# Antibody recognition of a fungal stress-response A/B barrel protein

Target, a stress-response A/B barrel domain-containing protein from Pezizomycotina: MSKIYRVTLFKLPKEEDINGVLPKYAALKDEAKKDGKPYILSASASRIHQDPRNQGFTVCATTSFASLDDMRYYDNEDEAHGAIKTYLKQRVEGPPLMVYMDKE

Starting antibody Fv: VH: QLQLQESGPGLVKPSETLTLTCTVSGGKISDDIYYWVWIRQPPGKGLEWIGHIGELDFTIYNPSLKSRVTVSVDTSKNQFSLKLNSVAATDTALYYCARSDLLDHAGAIDIWGQGTLVTVSS VL: QSALTQPASVSGSPGQSITISCTGTSSDVGNLNFVSWYQQHPGKAPELMIYKVSNRPSGVSDRFSGSKSGNTASLTISGLQAEDEADYYCSSYTPNRKYVFGGGTKLTVL

Structure prediction before any mutation:
Amino acid sequence: MSKIYRVTLFKLPKEEDINGVLPKYAALKDEAKKDGKPYILSASASRIHQDPRNQGFTVCATTSFASLDDMRYYDNEDEAHGAIKTYLKQRVEGPPLMVYMDKE
Amino acid sequence: QLQLQESGPGLVKPSETLTLTCTVSGGKISDDIYYWVWIRQPPGKGLEWIGHIGELDFTIYNPSLKSRVTVSVDTSKNQFSLKLNSVAATDTALYYCARSDLLDHAGAIDIWGQGTLVTVSS
Amino acid sequence: QSALTQPASVSGSPGQSITISCTGTSSDVGNLNFVSWYQQHPGKAPELMIYKVSNRPSGVSDRFSGSKSGNTASLTISGLQAEDEADYYCSSYTPNRKYVFGGGTKLTVL
Repeated sequence: MSKIYRVTLFKLPKEEDINGVLPKYAALKDEAKKDGKPYILSASASRIHQDPRNQGFTVCATTSFASLDDMRYYDNEDEAHGAIKTYLKQRVEGPPLMVYMDKE
Repeated sequence: QLQLQESGPGLVKPSETLTLTCTVSGGKISDDIYYWVWIRQPPGKGLEWIGHIGELDFTIYNPSLKSRVTVSVDTSKNQFSLKLNSVAATDTALYYCARSDLLDHAGAIDIWGQGTLVTVSS
Repeated sequence: QSALTQPASVSGSPGQSITISCTGTSSDVGNLNFVSWYQQHPGKAPELMIYKVSNRPSGVSDRFSGSKSGNTASLTISGLQAEDEADYYCSSYTPNRKYVFGGGTKLTVL
């Protein structure tokens, strides 16, 4: 069964908003529960170095899951992820870029 | 079991604003893997994508309508809405609300409302 | 604003196979872009028949198949039945998160 590796890029133009989201991702692995148990294999976010090729993206979040079903739960059901989404509303400038892939 | 139902006026006068609401039942609007979509079909003609709202409430609109259209969501009522300003006779159409499933159907529109006819009468 | 090109109509007899074409460009139908197909009976909403070029959603007959070559996607209906008489639309979901529909094809059975 292939693990799922996910990368999400955000356009957060304000430094205080970047500083606010990084610890939320750092806590995500411990706070996110499925059937009362941790299920996220890894979670972190980092500030993106400024470079003209960045296209305005300022934060990179990485998450990984044991299965696509766990990622589906992360998007549809997880309250810790839901709180991150609530924080990000009205702070991001444009849609995030999200990709996910198998990781052997 | 997820169902979509359009509601709104059947008749709108030229230059006025058309407002339609889609009520979602059997599921919730708020998540990242769906778009909530408006599509219309003029009588005897084909389907035209109007726009949609998705992740973090970002909207994308058909460029031909972008200046006149607003799509919004009200999660407390489990509804999303279409506002089309300055309507003309060419806006007469059957209006559908719909869901696009990004994760399991690769962005295809997997659930459609029944449609509501809107006539713009001068 | 641009529509994908479909024939206005196609016809076939019961039991035969027919194919409906959907032609666009490398930016909407070609390359790795996904195409979906919808069936619309008179007075009813469209229904998803094919997604991701060739995949059938649950409940759709295996008589419906999809394919793509270059900038042309195709819907094939085998074992044609009277209830297949309907309008058929292709659609693409482009990398810019925009939807484009074809003009529609009316399928007549006999």

The site combined a charged, polar helical surface (Arg72, Asp75, Asn76, Lys85) with a largely nonpolar loop (Val92, Gly94, Pro95, Pro96). In the starting antibody, CDR-H1 lay against Asp75, Asn76 and Lys85, CDR-H2 covered the loop and nearby Lys89, CDR-H3 met Arg72 and Tyr100, and CDR-L3 reached Pro96.

Antibody residues are labelled VH or VL and numbered sequentially along each chain; unlabelled residues belong to the target. Each design was compared with the parent sequence, the best one up to that point. All structures and binding outcomes were predicted by computation, and none was measured.

## 1. VH 31, 33 and 55, and VL 97

This design put threonine in place of VH Asp31, phenylalanine in place of VH Ile33, aspartate in place of VH Glu55 and serine in place of VL Arg97. Predicted affinity fell sharply, and the parent sequence stood. The original residues had touched Asp75, Asn76 and Pro96. The variant could not be placed reliably on the target, so the cause remained unclear.

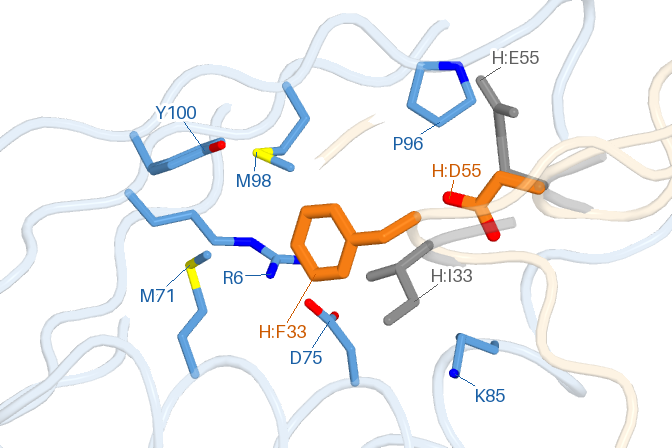
Phenylalanine in place of VH Ile33 and aspartate in place of VH Glu55, with old side chains gray, new ones orange and target residues, including Asp75 and Pro96, blue. These views use one predicted model apiece and draw its polar contacts as dashes; the text follows the consensus of the predictions, so the two can differ.

## 2. Serine at VH 32

Serine in place of VH Asp32, in CDR-H1, left predicted affinity about the same and was not adopted. The aspartate had formed a salt bridge with Lys85 while lying near the like charge of Asp75. Serine instead hydrogen-bonded to the side chain and backbone of Asp75. Relief from repulsion may have balanced the lost attraction.

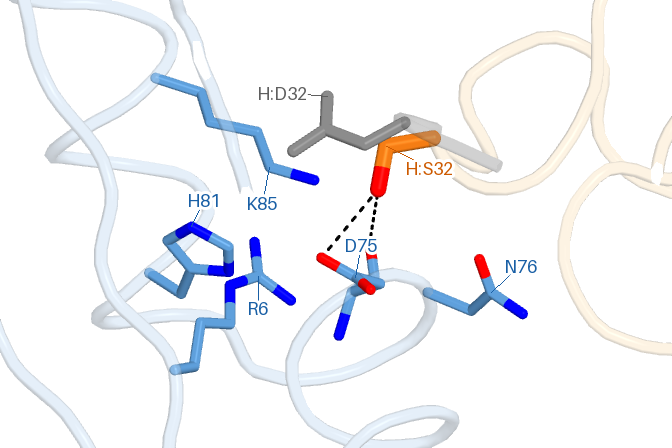
Serine in place of VH Asp32, with Asp75 and Lys85.

## 3. Histidine at VH 32

With histidine in place of VH Asp32, the modelled interaction was essentially unchanged, and aspartate stayed. Histidine rested against Asp75 and hydrogen-bonded to it, but gave up the Lys85 salt bridge, suggesting the same even trade.

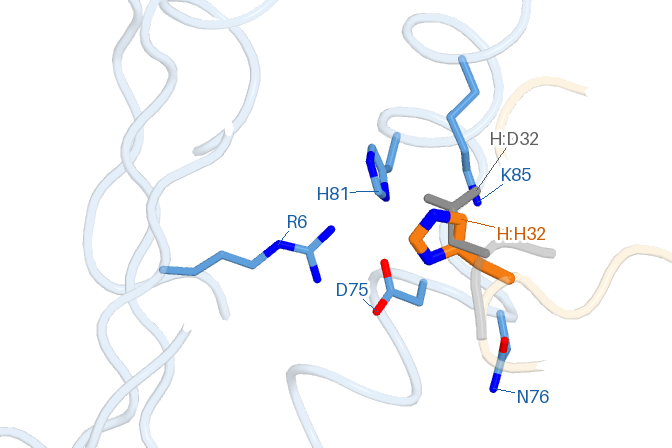
Histidine in place of VH Asp32, with Asp75 and Lys85.

## 4. VH 32, 55, 56 and 58

Tryptophan in place of VH Asp32, lysine in place of VH Glu55, methionine in place of VH Leu56 and leucine in place of VH Phe58 gave a far poorer predicted binder, which was discarded. In the parent sequence, VH Leu56 had nestled among Lys85, Leu88, Lys89, Val92 and Pro96, while VH Phe58 covered Val92, Gly94 and Pro95. That fit may have been disturbed, but no trustworthy complex emerged to show it.

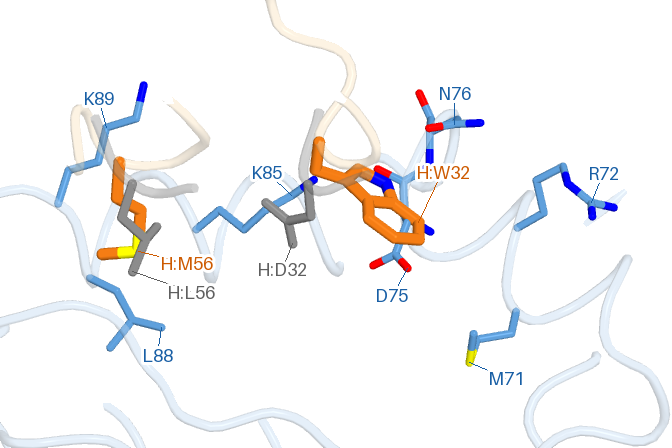
Tryptophan in place of VH Asp32 and methionine in place of VH Leu56, overlaid on the parent's pose with Asp75, Lys85 and Leu88.

## 5. Leucine at VL 97

The design with leucine in place of VL Arg97, in CDR-L3, was predicted to bind more weakly and was dropped. Arginine had hydrogen-bonded to the backbone of Pro96. Leucine, whose side chain cannot donate such a bond, found no lasting contact, which probably explains the loss.

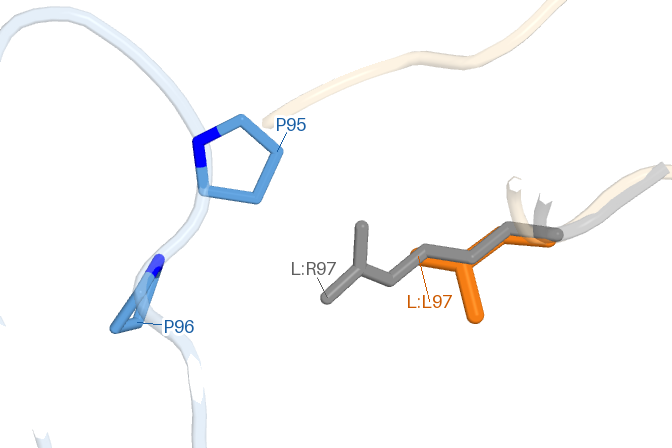
Leucine in place of VL Arg97, with Pro95 and Pro96.

## 6. VH 31 and 32, and VL 35

This design combined glycine in place of VH Asp31, serine in place of VH Asp32 and leucine in place of VL Val35. Predicted affinity rose, and it became the parent sequence.

Glycine only grazed Asp75 and Asn76, whereas aspartate had rested on Asn76. Serine lay against Asp75 and replaced the Lys85 salt bridge with a hydrogen bond, while VH Asp57 settled against Lys89. VL 35 had no stable target contact in either form. Removing negative charge near Asp75 plausibly helped, although serine alone had been neutral and no substitution could be singled out.

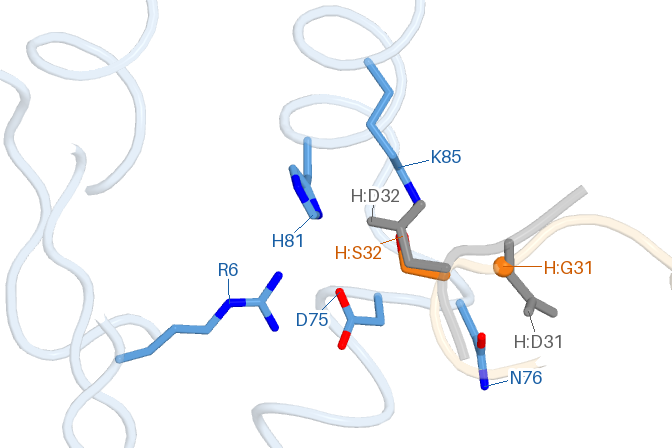
Glycine in place of VH Asp31 and serine in place of VH Asp32, with Asp75, Asn76 and Lys85.

## 7. VH 31, 55 and 58

With phenylalanine in place of VH Gly31, arginine in place of VH Glu55 and methionine in place of VH Phe58, the modelled interaction became much weaker, and none was kept. The glycine and glutamate had made only glancing contacts, while the VH Phe58 ring had covered the nonpolar loop. Losing that ring or adding bulk elsewhere could have mattered, but the variant's placement was too uncertain to tell.

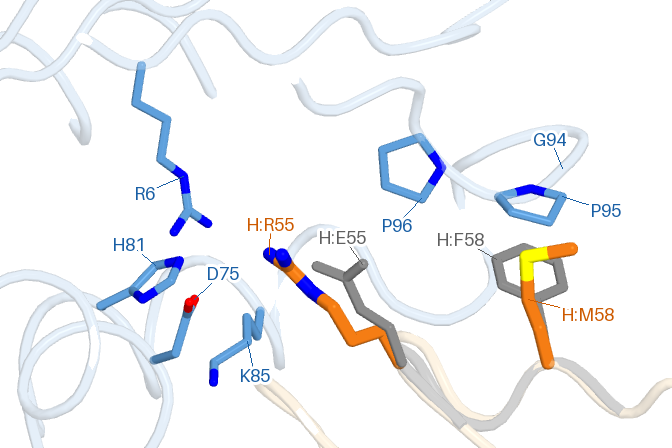
Methionine in place of VH Phe58 and arginine in place of VH Glu55, overlaid on the parent's pose with Lys85, Gly94, Pro95 and Pro96.

## 8. Histidine at VH 31

Histidine in place of VH Gly31 made little difference to predicted affinity, so glycine remained. The new residue reached Gly82, and its backbone hydrogen-bonded to Lys85. Meanwhile VH Ser32 lost its contacts with Asp75 and Lys85, and VH Ile33 exchanged packing against Asn76 for a backbone hydrogen bond. Gains and losses apparently cancelled.

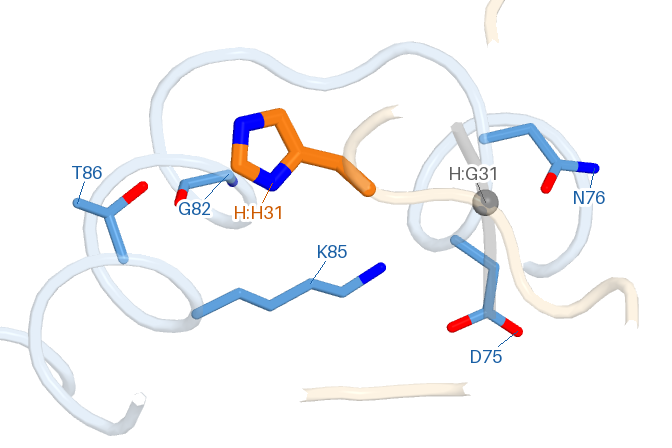
Histidine in place of VH Gly31, with Gly82 and Lys85.

## 9. VH 59, and VL 30 and 96

Alanine in place of VH Thr59, glutamate in place of VL Gly30 and aspartate in place of VL Asn96 yielded a comparable predicted binder, and the parent sequence stood. None of these positions engaged the target consistently, before or after. VH Leu56 picked up contact with Val92, without evident benefit.

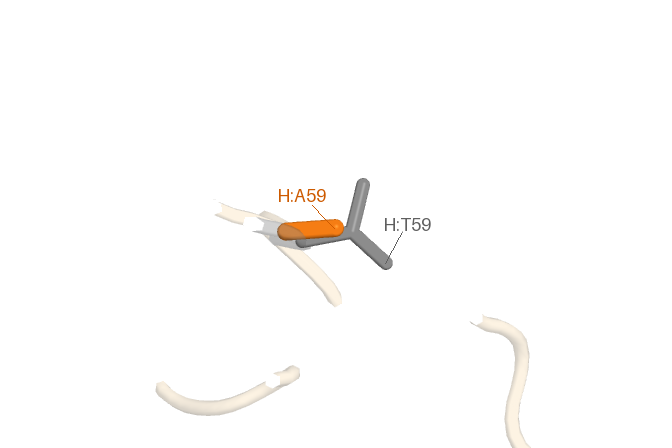
Alanine in place of VH Thr59, with no target residue near enough to draw.

## 10. Asparagine at VH 33

The design with asparagine in place of VH Ile33 was predicted to bind more tightly and became the parent sequence. Isoleucine had pressed a hydrocarbon side chain against Arg72, Asp75 and Asn76. Asparagine still touched Asp75 and Asn76 and added a hydrogen bond to the latter. An amide of similar size probably suited this polar surface better, since it can partner the groups it shields from water.

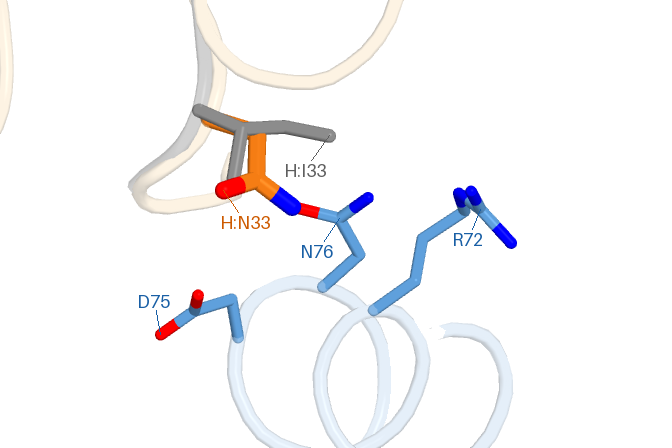
Asparagine in place of VH Ile33, with Arg72, Asp75 and Asn76.

## 11. Aspartate at VL 96

Aspartate in place of VL Asn96 left the modelled interaction much as it was and was not retained. Neither residue made a persistent target contact, so the added charge in CDR-L3 presumably had no partner there.

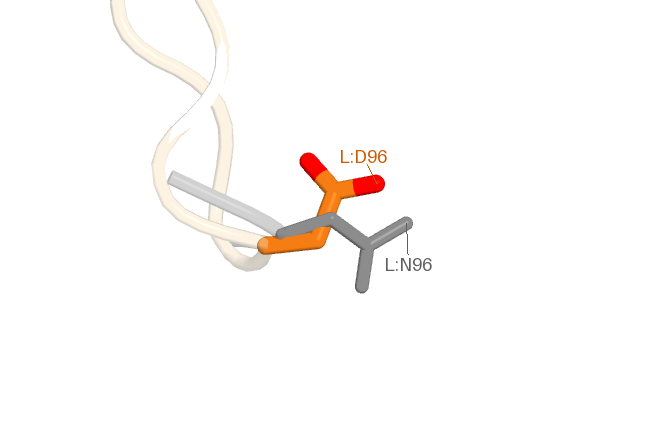
Aspartate in place of VL Asn96, with no target residue near enough to draw.

## 12. VH 30, 60, 100 and 103

This design carried tryptophan in place of VH Ser30, threonine in place of VH Ile60, alanine in place of VH Ser100 and glutamine in place of VH Leu103. It was expected to be a stronger binder and became the parent sequence.

Tryptophan spread over Asn76 and Glu77, where serine had only brushed Asn76. In CDR-H3, leucine had touched Leu68, Arg72 and Tyr100; glutamine lay along Met71 and Arg72 and hydrogen-bonded to the Leu68 backbone. VH 60 and VH 100 remained without regular target contacts. VH Ser32 gained hydrogen bonds to Asp75, while VH Asn33 left Asp75 and now bonded to Asn76 through its own backbone. Broader coverage and new polar pairing may both have contributed.

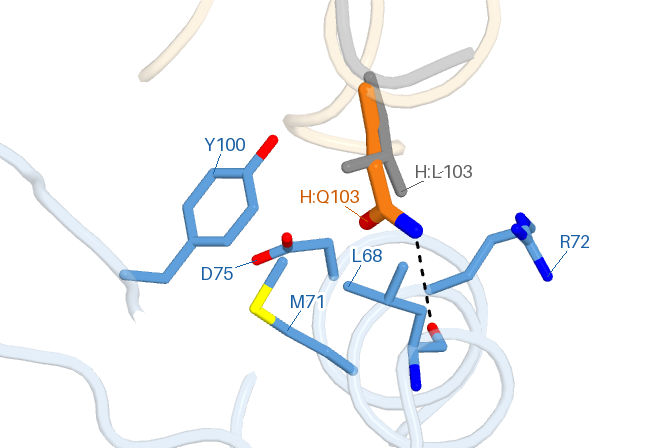
Glutamine in place of VH Leu103, with Leu68, Met71, Arg72 and Tyr100.

## 13. Isoleucine at VH 55

With isoleucine in place of VH Glu55, in CDR-H2, predicted affinity held about level, and glutamate stayed. Isoleucine sat against Pro96, which glutamate had merely skimmed. The extra nonpolar contact seemed to add little.

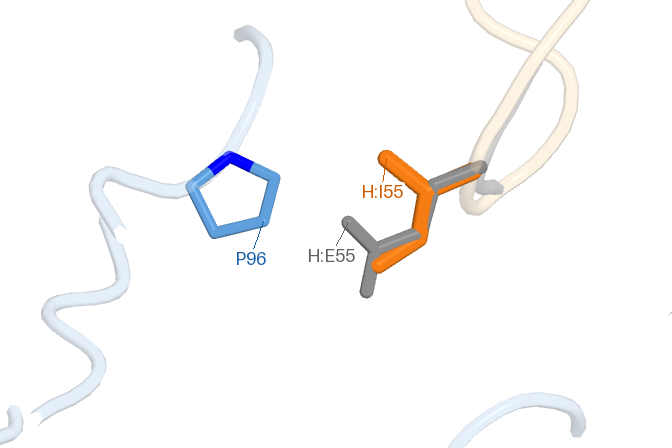
Isoleucine in place of VH Glu55, with Pro96.

## 14. Lysine at VH 31

Lysine in place of VH Gly31 produced a poorer predicted binder and was set aside. Glycine had lightly touched Asp75 and Asn76, whereas lysine found no stable partner despite the acidic surface nearby. Neighbouring VH Ser32 lost its hydrogen bonds to Asp75, suggesting that the cost came indirectly, through a shift in CDR-H1.

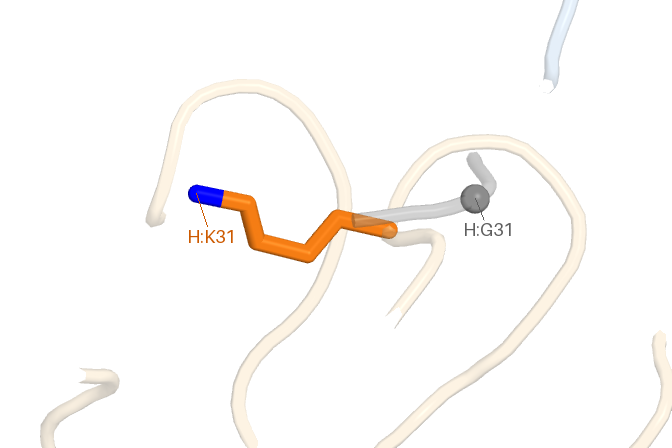
Lysine in place of VH Gly31, with the parent overlaid on the new pose and no target residue near enough to draw.

## 15. VH 32, 58 and 103

This design put arginine in place of VH Ser32, tyrosine in place of VH Phe58 and phenylalanine in place of VH Gln103. Predicted affinity fell steeply, and the parent sequence stood.

Arginine touched Asp75 and Lys85 without serine's hydrogen bonds and brought positive charge near Arg6. Tyrosine kept Gly94 and Pro95 but lost Val92. Phenylalanine contacted Leu68, Met71, Arg72 and Tyr100, yet lacked glutamine's hydrogen bond. VH Trp30 also came away from Asn76 and Glu77, and VH Tyr34 lost its bond to Asn76. Repulsion and broken polar contacts probably acted together.

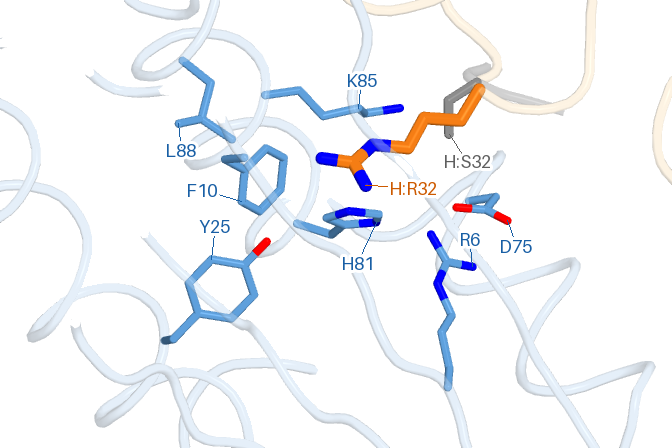
Arginine in place of VH Ser32, with Arg6, Asp75 and Lys85.

## 16. VH 30, 33 and 103, and VL 96

Serine in place of VH Trp30, isoleucine in place of VH Asn33, leucine in place of VH Gln103 and aspartate in place of VL Asn96 weakened the modelled interaction and were not kept. Serine gave up tryptophan's coverage of Asn76 and Glu77. Isoleucine and leucine offered packing without the hydrogen bonds to Asn76 and Leu68, and VH Ser32 and VH Tyr34 lost hydrogen bonds too. Since the VL substitution had been neutral alone, the VH reversions were the likelier cause.

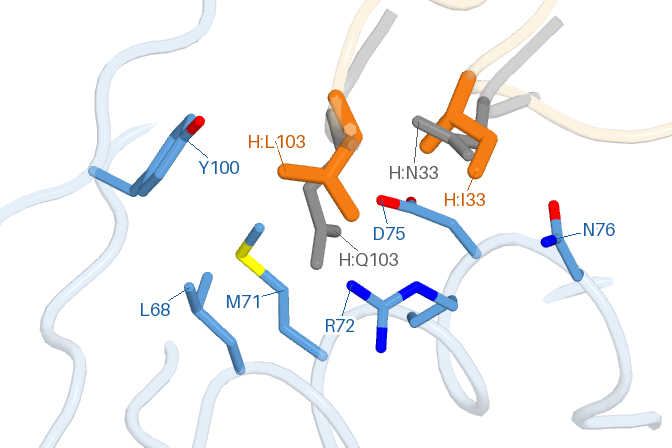
Leucine in place of VH Gln103 and isoleucine in place of VH Asn33, with Leu68, Arg72, Asp75 and Asn76.

## 17. Leucine at VH 33

With leucine in place of VH Asn33, the antibody was expected to be a weaker binder, so asparagine remained. Leucine leaned on Arg72 and Asn76, but the backbone hydrogen bond to Asn76 disappeared. Arg72 gained a hydrogen bond with VH Tyr34 and a salt bridge with VH Asp101, while VH Ser32, VH Leu56 and VH Gln103 each surrendered some contact. Like isoleucine, leucine appeared ill suited to this polar setting.

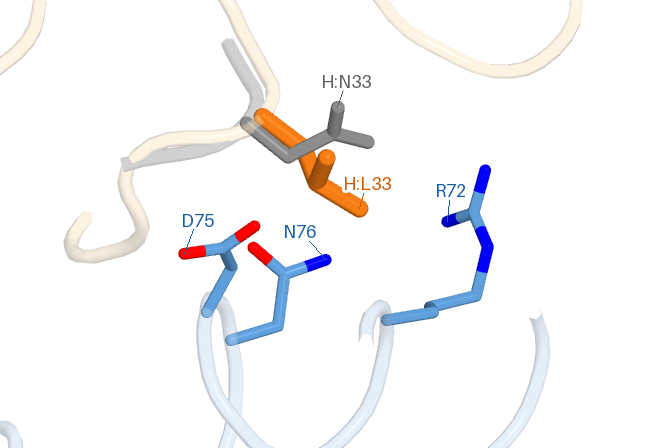
Leucine in place of VH Asn33, with Arg72, Asp75 and Asn76.

## What this target asked of a binder

Design 12, which also carried the substitutions of designs 6 and 10, was the best overall. It was predicted to bind far more tightly than the starting antibody, with a confidently modelled interface.

Final sequence: VH: QLQLQESGPGLVKPSETLTLTCTVSGGKIWGSNYYWVWIRQPPGKGLEWIGHIGELDFTTYNPSLKSRVTVSVDTSKNQFSLKLNSVAATDTALYYCARADLQDHAGAIDIWGQGTLVTVSS VL: QSALTQPASVSGSPGQSITISCTGTSSDVGNLNFLSWYQQHPGKAPELMIYKVSNRPSGVSDRFSGSKSGNTASLTISGLQAEDEADYYCSSYTPNRKYVFGGGTKLTVL

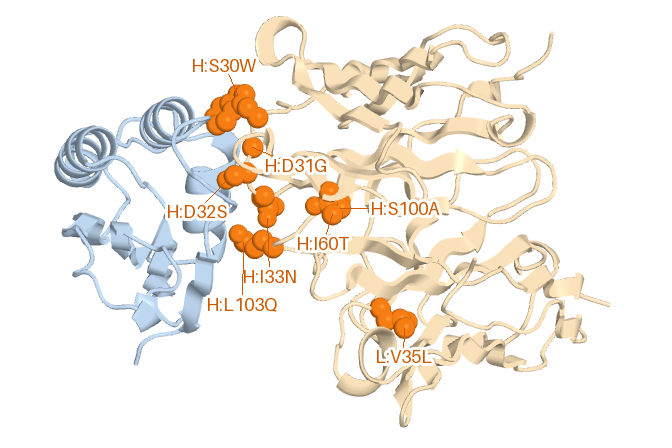
The whole final complex, with the target pale blue, the antibody pale orange and side chains that differ from the start as orange spheres.

Against the helical surface, the predictions favored uncharged hydrogen-bonding residues: serine at VH 32 between Asp75 and Lys85, asparagine at VH 33 and tyrosine at VH 34 beside Asn76, and glutamine at VH 103 reaching the Leu68 backbone. A broad tryptophan at VH 30 covered Asn76 and Glu77. Of these, only asparagine showed a predicted gain as a single substitution.

Against the nonpolar loop, the favored designs kept hydrophobic VH Leu56 and aromatic VH Phe58, with VL Arg97 finally resting on Pro95. Acidic VH Asp57 and VH Asp104, never varied, formed salt bridges with Lys89 and Arg72, respectively.

The predictions disfavored leucine or isoleucine at VH 33, lysine at VH 31 and leucine at VL 97. Arginine or tryptophan at VH 32 and replacements of VH Phe58 also warranted caution, although they appeared only alongside other substitutions.